Editing a nanobody against a PadR domain

A tryptophan sat in a loop of the target site, near a strand carrying two adjacent threonines and a helix bearing arginine and lysine. The target was the N-terminal domain-containing protein of a bacterial PadR transcription regulator, and the binder was a nanobody. All structures and binding effects described here were computed, not measured.

Target sequence: MAPPERERSPLAHMRRGLIEFCVLTLLSGRDRYAVELVQVLARHDLIAGEGTIYPLLSRLRKQGLVTTAWQESQTGPPRRYYGLTSDGVGALARFSSDWAALSGSVDEIIRGKGDIA

Starting nanobody: QVQLVESGGGLVQAGDSLRLSCAASGRTSDIGSMGWFRQAPGKERERVASIFLNSGSTDYADSVKGRFTISRDNAKRTLYLQMNTLKPEDTAVYYCAAEAKGGGEYWGQGTQVTVSS

Modelled complex:
Amino acid sequence: MAPPERERSPLAHMRRGLIEFCVLTLLSGRDRYAVELVQVLARHDLIAGEGTIYPLLSRLRKQGLVTTAWQESQTGPPRRYYGLTSDGVGALARFSSDWAALSGSVDEIIRGKGDIA
Amino acid sequence: QVQLVESGGGLVQAGDSLRLSCAASGRTSDIGSMGWFRQAPGKERERVASIFLNSGSTDYADSVKGRFTISRDNAKRTLYLQMNTLKPEDTAVYYCAAEAKGGGEYWGQGTQVTVSS
């Protein structure tokens, strides 16, 4: 029985490196619960479940890219929201620029791979 | 290190308004979120209101919605809580709190608000 394809594929390392910035992007529009982040990322096959998101959020918080605030709920336990800091906005802007350059270069090489023979 | 100092508490009558201030000093760069909490004698501390400083997103405890407004002045590094239509149940020590870069949490020493009937 083969392991999950996400964990074995050449793309697995790329996904891990990109998930951080996907989280920053999702937070750039509004604050969110961790479960919302999991739902969106899992829908795009970027994570398998919650086990990935909490270490990531902890790392981003320690780096100063995200911050938290409590929100009390009358129908369940208090839930913690995550929001983007100004440093997080800056990191996202730098990533977006770098991604555009990188993806463009990779696409050019892929389109031209027959030229080298 | 961040220091938070609350002011503006006092004794007021039911129905009155009061504005609390929280001055932040020290290494205040990159505070990501702030909030107001309160604790009445013999009760657990509860969140009153919070704000994400980058997005401006706010949230309030149900008991104060429509009566209290959290806001800030970035130029002065001051957080405010406007408290309208005060009730005896609002009597408590009010604390300012902040989360800074790296996840550090800072608290003020509190200011007493007493609402007499």

Numbering runs sequentially along each chain, not by an antibody scheme. Every edit was made in the nanobody and compared with the working design, the best so far.

The first trial, K101→Y, replaced a CDR3 lysine that lay against target G64 and formed a salt bridge with D87. The edit produced a large predicted loss in binding. No reliable pose emerged, plausibly because tyrosine cannot pair charges with aspartate.

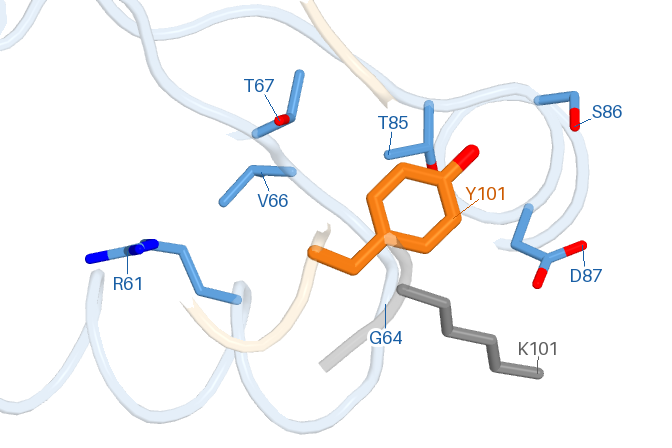
K101→Y near target G64 and D87, with the old side chain gray, the new one orange and target residues blue. Throughout, dashed lines are the polar contacts of just the one model drawn; the description keeps to bonds found in a majority of the models.

Next came F52→M with E99→Q. In CDR2, F52 rested on target D31, T67–A69 and Y81–G83; in CDR3, E99 formed a salt bridge with target R61 and hydrogen bonds with T67 and T68. The variant lost heavily on predicted affinity. Its placement was uncertain, and neither edit could be blamed individually.

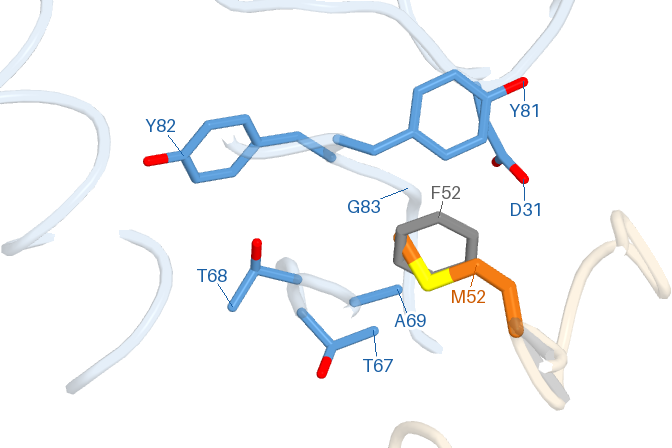
F52→M among target D31, T67–A69 and Y81–G83.

S33→N, G102→Y and E105→R were tried together. CDR1's S33 hydrogen-bonded to the target's T68 backbone, G102 shared a backbone hydrogen bond with R61, and E105 grazed R61 and R80. The model estimated sharply diminished binding and found no dependable pose. Crowding at the backbone contacts or repulsion between arginines may have contributed.

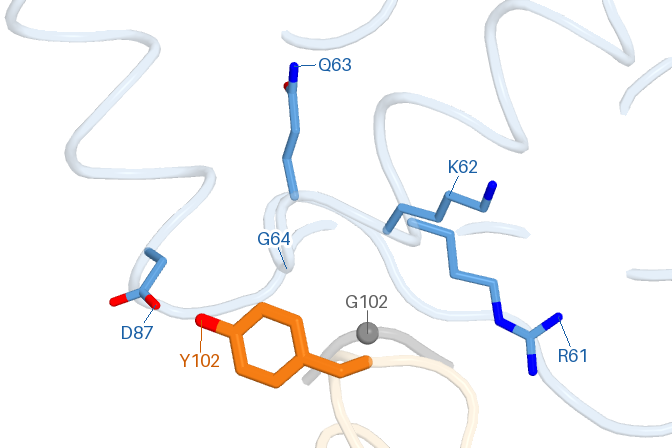
G102→Y beside target R61–G64.

Another trial combined D30→W, G32→P and E99→D. In CDR1, D30 had no lasting contact and G32 brushed target T67 and T85, while E99 held R61, T67 and T68. These edits greatly loosened modelled binding, leaving no convincing complex. Proline may have constrained the loop, or the shorter aspartate may have missed its partners.

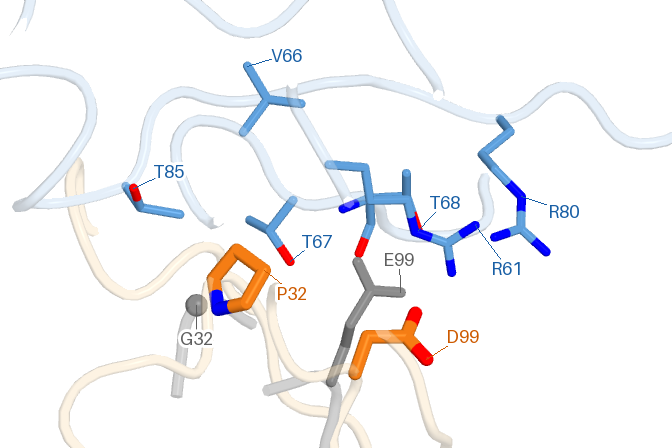
E99→D and G32→P near target R61, T67 and T68, overlaid on the working design's pose.

E105→W alone changed the CDR3 glutamate at the fringe of target R61 and R80. The variant was predicted to associate far less readily and could not be placed confidently. Such faint contacts hardly explained this, though a negative charge may have suited the nearby arginines.

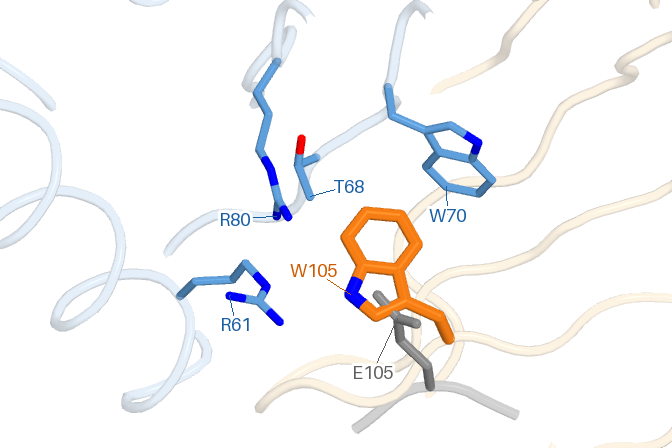
E105→W near target R61, W70 and R80.

G32→E, S50→A and G102→S followed. G32 skimmed target T67 and T85, CDR2's S50 skimmed A69 and W70, and G102 bonded to the R61 backbone. The combination produced a steep drop in computed binding, with no trustworthy pose. Two glycines had gained side chains, but the cause was not isolated.

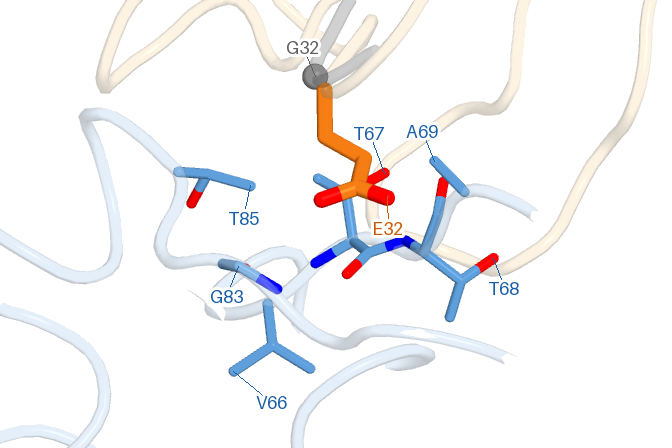
G32→E near target T67 and T85, overlaid on the working design's pose.

F52→H swapped the ring lying across target D31, T67–A69 and Y81–G83. It fell far behind on predicted affinity, and its binding mode was unresolved. Polar histidine probably made a poor cover for a patch that phenylalanine had shielded from water.

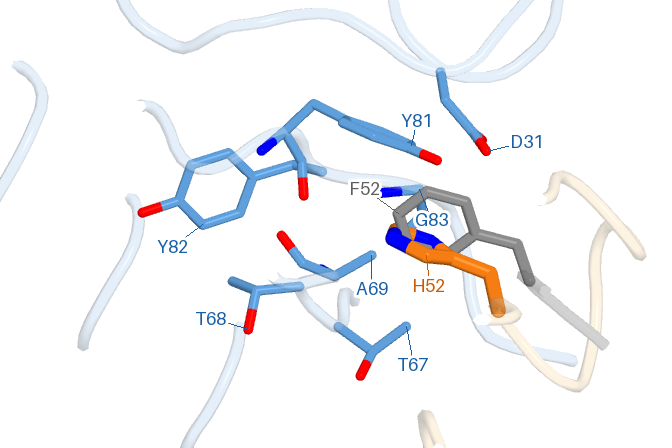
F52→H facing target T67–A69 and Y81–G83.

F52→M was then paired with N54→V, changing that same ring and a CDR2 asparagine resting on target T85. The model estimated that the pair boosted binding, and it became the working design. M52 kept all the ring's partners except G83, and V54 spread across target L84, T85 and S86, although binder R47 lost a backbone hydrogen bond to target E72. Broader nonpolar contact probably helped, but the credit belonged to the pair.

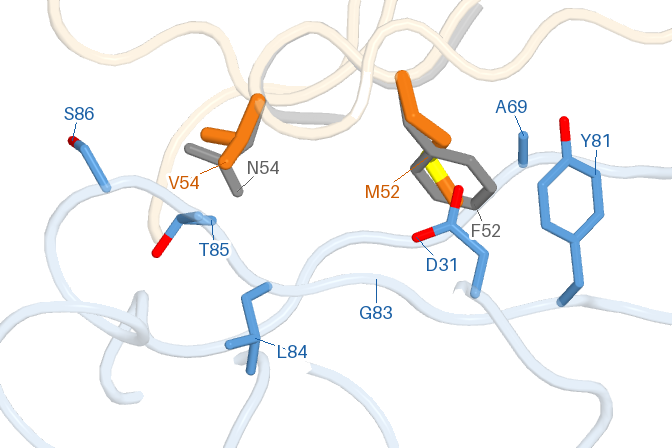
F52→M and N54→V against target A69, Y81 and L84–S86.

The next trial combined G32→L, M52→F and K101→Y. G32 lightly touched target T67, M52 covered the patch around A69, and K101 paired with D87. The edits severely weakened predicted binding, and no clear pose remained. The tyrosine edit, already costly alone, may have been sufficient.

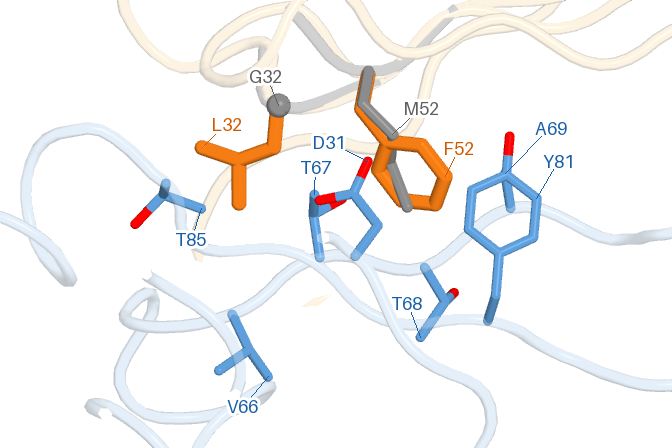
M52→F and G32→L near target T67–A69, overlaid on the working design's pose.

G32→N alone added a polar side chain where glycine just reached target T67. The variant was expected to associate much less readily and had no credible placement. That slight contact offered little explanation; perhaps CDR1 needed a backbone shape that glycine adopts easily.

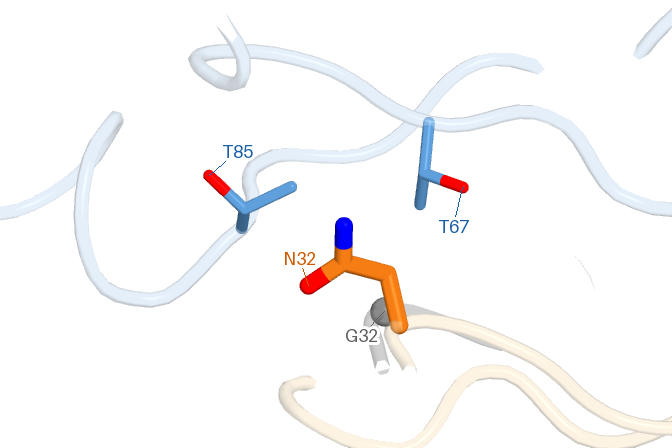
G32→N near target T67 and T85.

G32→L put a nonpolar side chain at the same spot beside target T67. It produced a large computed loss in binding, again without a settled pose. Since polar and nonpolar replacements fared alike, limited room or backbone geometry seemed the likelier cause.

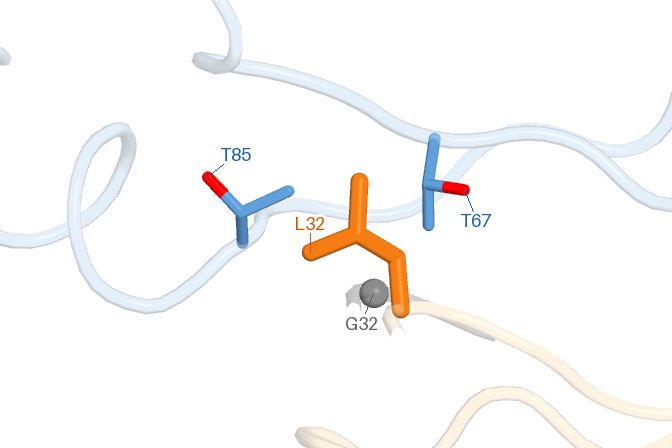
G32→L near target T67 and T85.

D59→K reversed the charge of a CDR2 residue leaning on target Y81. It roughly tied on predicted affinity and was not kept. Lysine leaned on Y81 too, suggesting that charge mattered little here.

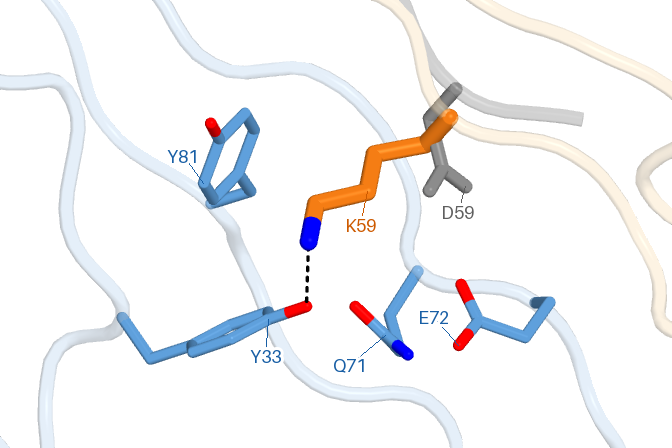
D59→K near target Y81 and E72.

S55→Y and D59→H changed a CDR2 serine hydrogen-bonded to target D31 and the aspartate against Y81. The model estimated essentially unchanged binding, so the working design stood. Y55 lay on target S28 and G29, bonding to the G29 backbone; H59 touched Y81 and hydrogen-bonded to D31; and binder K101 gained contacts with target T85 and S86. The new contacts may merely have offset the serine's lost bond.

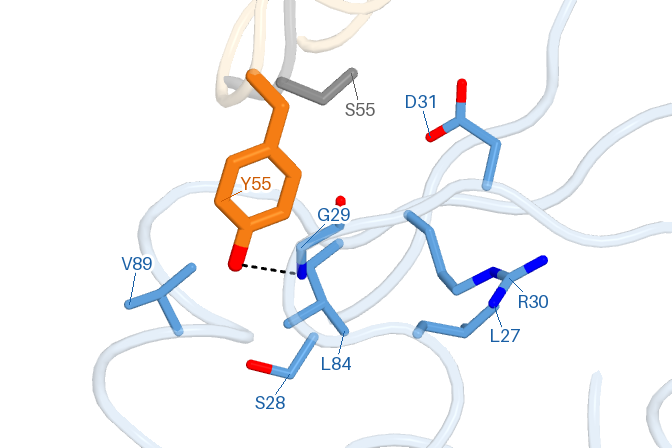
S55→Y beside target S28, G29 and D31.

G102→L altered the CDR3 glycine whose backbone bonded to that of target R61. The edit markedly loosened modelled binding, and the nanobody could not be positioned reliably. As every variant replacing this glycine had suffered, the close approach to the helix probably left no room for a side chain.

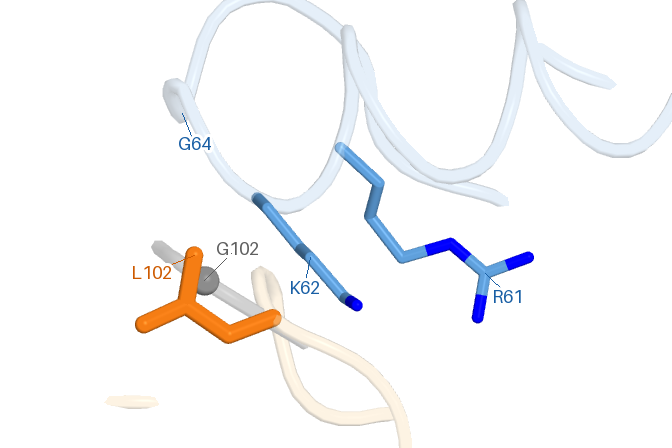
G102→L near target R61, K62 and G64.

S50→A, D59→Y and G103→W came together. S50 by now hydrogen-bonded to target Y81, D59 rested on Y81, and CDR3's G103 grazed R61. The variant was predicted to associate more readily and became the working design. In a shifted pose, Y59 hydrogen-bonded to target D31 and lay against D31, A69, W70 and Y81, whereas A50 only brushed A69 and W70, and W103 only brushed R61. Tyrosine's broad ring and hydroxyl offered a plausible explanation, though no edit was tested alone.

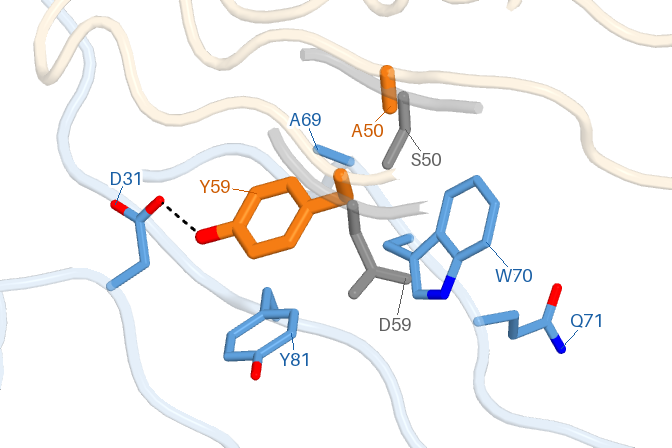
D59→Y and S50→A near target D31, A69, W70 and Y81.

E99→Q removed the charge from the glutamate that formed a salt bridge with target R61 and hydrogen bonds with T67 and T68. It produced a predicted gain in binding and was kept. Q99 hydrogen-bonded to R61 and to T68, including its backbone, and settled against W70. Binder R47 gained bonds to the target's A69 and W70 backbone and contact with E72, but stopped packing on W70, while M52 left Y81. A neutral amide may have been easier to bury than a carboxylate. Its earlier poor showing alongside F52→M suggested that the benefit depended on the surrounding edits.

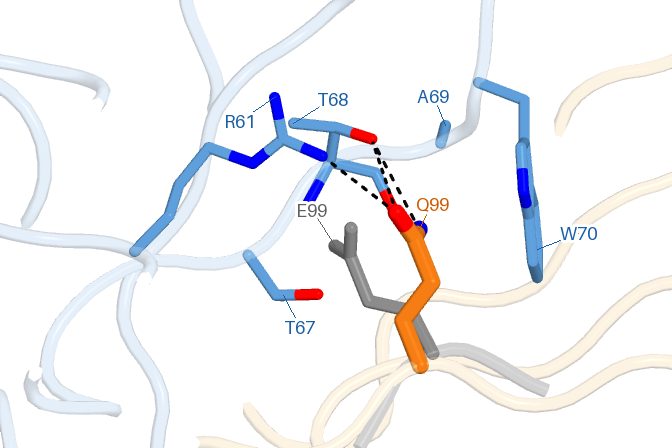
E99→Q among target R61, T68 and W70.

The best design overall carried S50→A, F52→M, N54→V, D59→Y, E99→Q and G103→W. Its predicted binding far exceeded that of the start, and its interface was confidently modelled.

Final nanobody: QVQLVESGGGLVQAGDSLRLSCAASGRTSDIGSMGWFRQAPGKERERVAAIMLVSGSTYYADSVKGRFTISRDNAKRTLYLQMNTLKPEDTAVYYCAAQAKGWGEYWGQGTQVTVSS

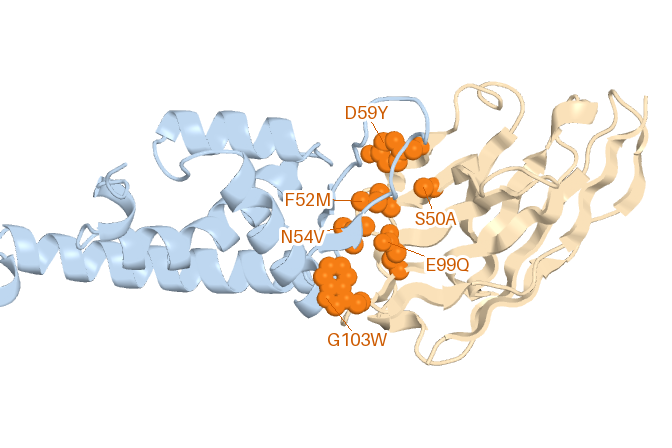
The final complex, with the target pale blue, the nanobody pale orange and changed side chains as orange spheres.

For this target, the predictions favored nonpolar cover from CDR2: binder M52 over target T67–A69, Y82 and G83, and V54 over L84–S86. They placed hydroxyls from binder S55, S57 and Y59 around target D31, with the tyrosine ring on A69 and Y81. Target W70 was enclosed by binder F37, A50, A97 and Q99 and hydrogen-bonded to E105. Binder S33, R47 and Q99 supplied hydrogen bonds along target T67–W70, with a neutral amide preferred at position 99 in the final setting, while W103 ended up against the target helix at S58, R61 and K62.

The predictions also favored keeping glycine at binder positions 32 and 102, the latter finally bonding to the target's K62 backbone. They disfavored histidine at 52, tryptophan at 105 and tyrosine at 101, although the lysine's salt bridge was absent from the final interface.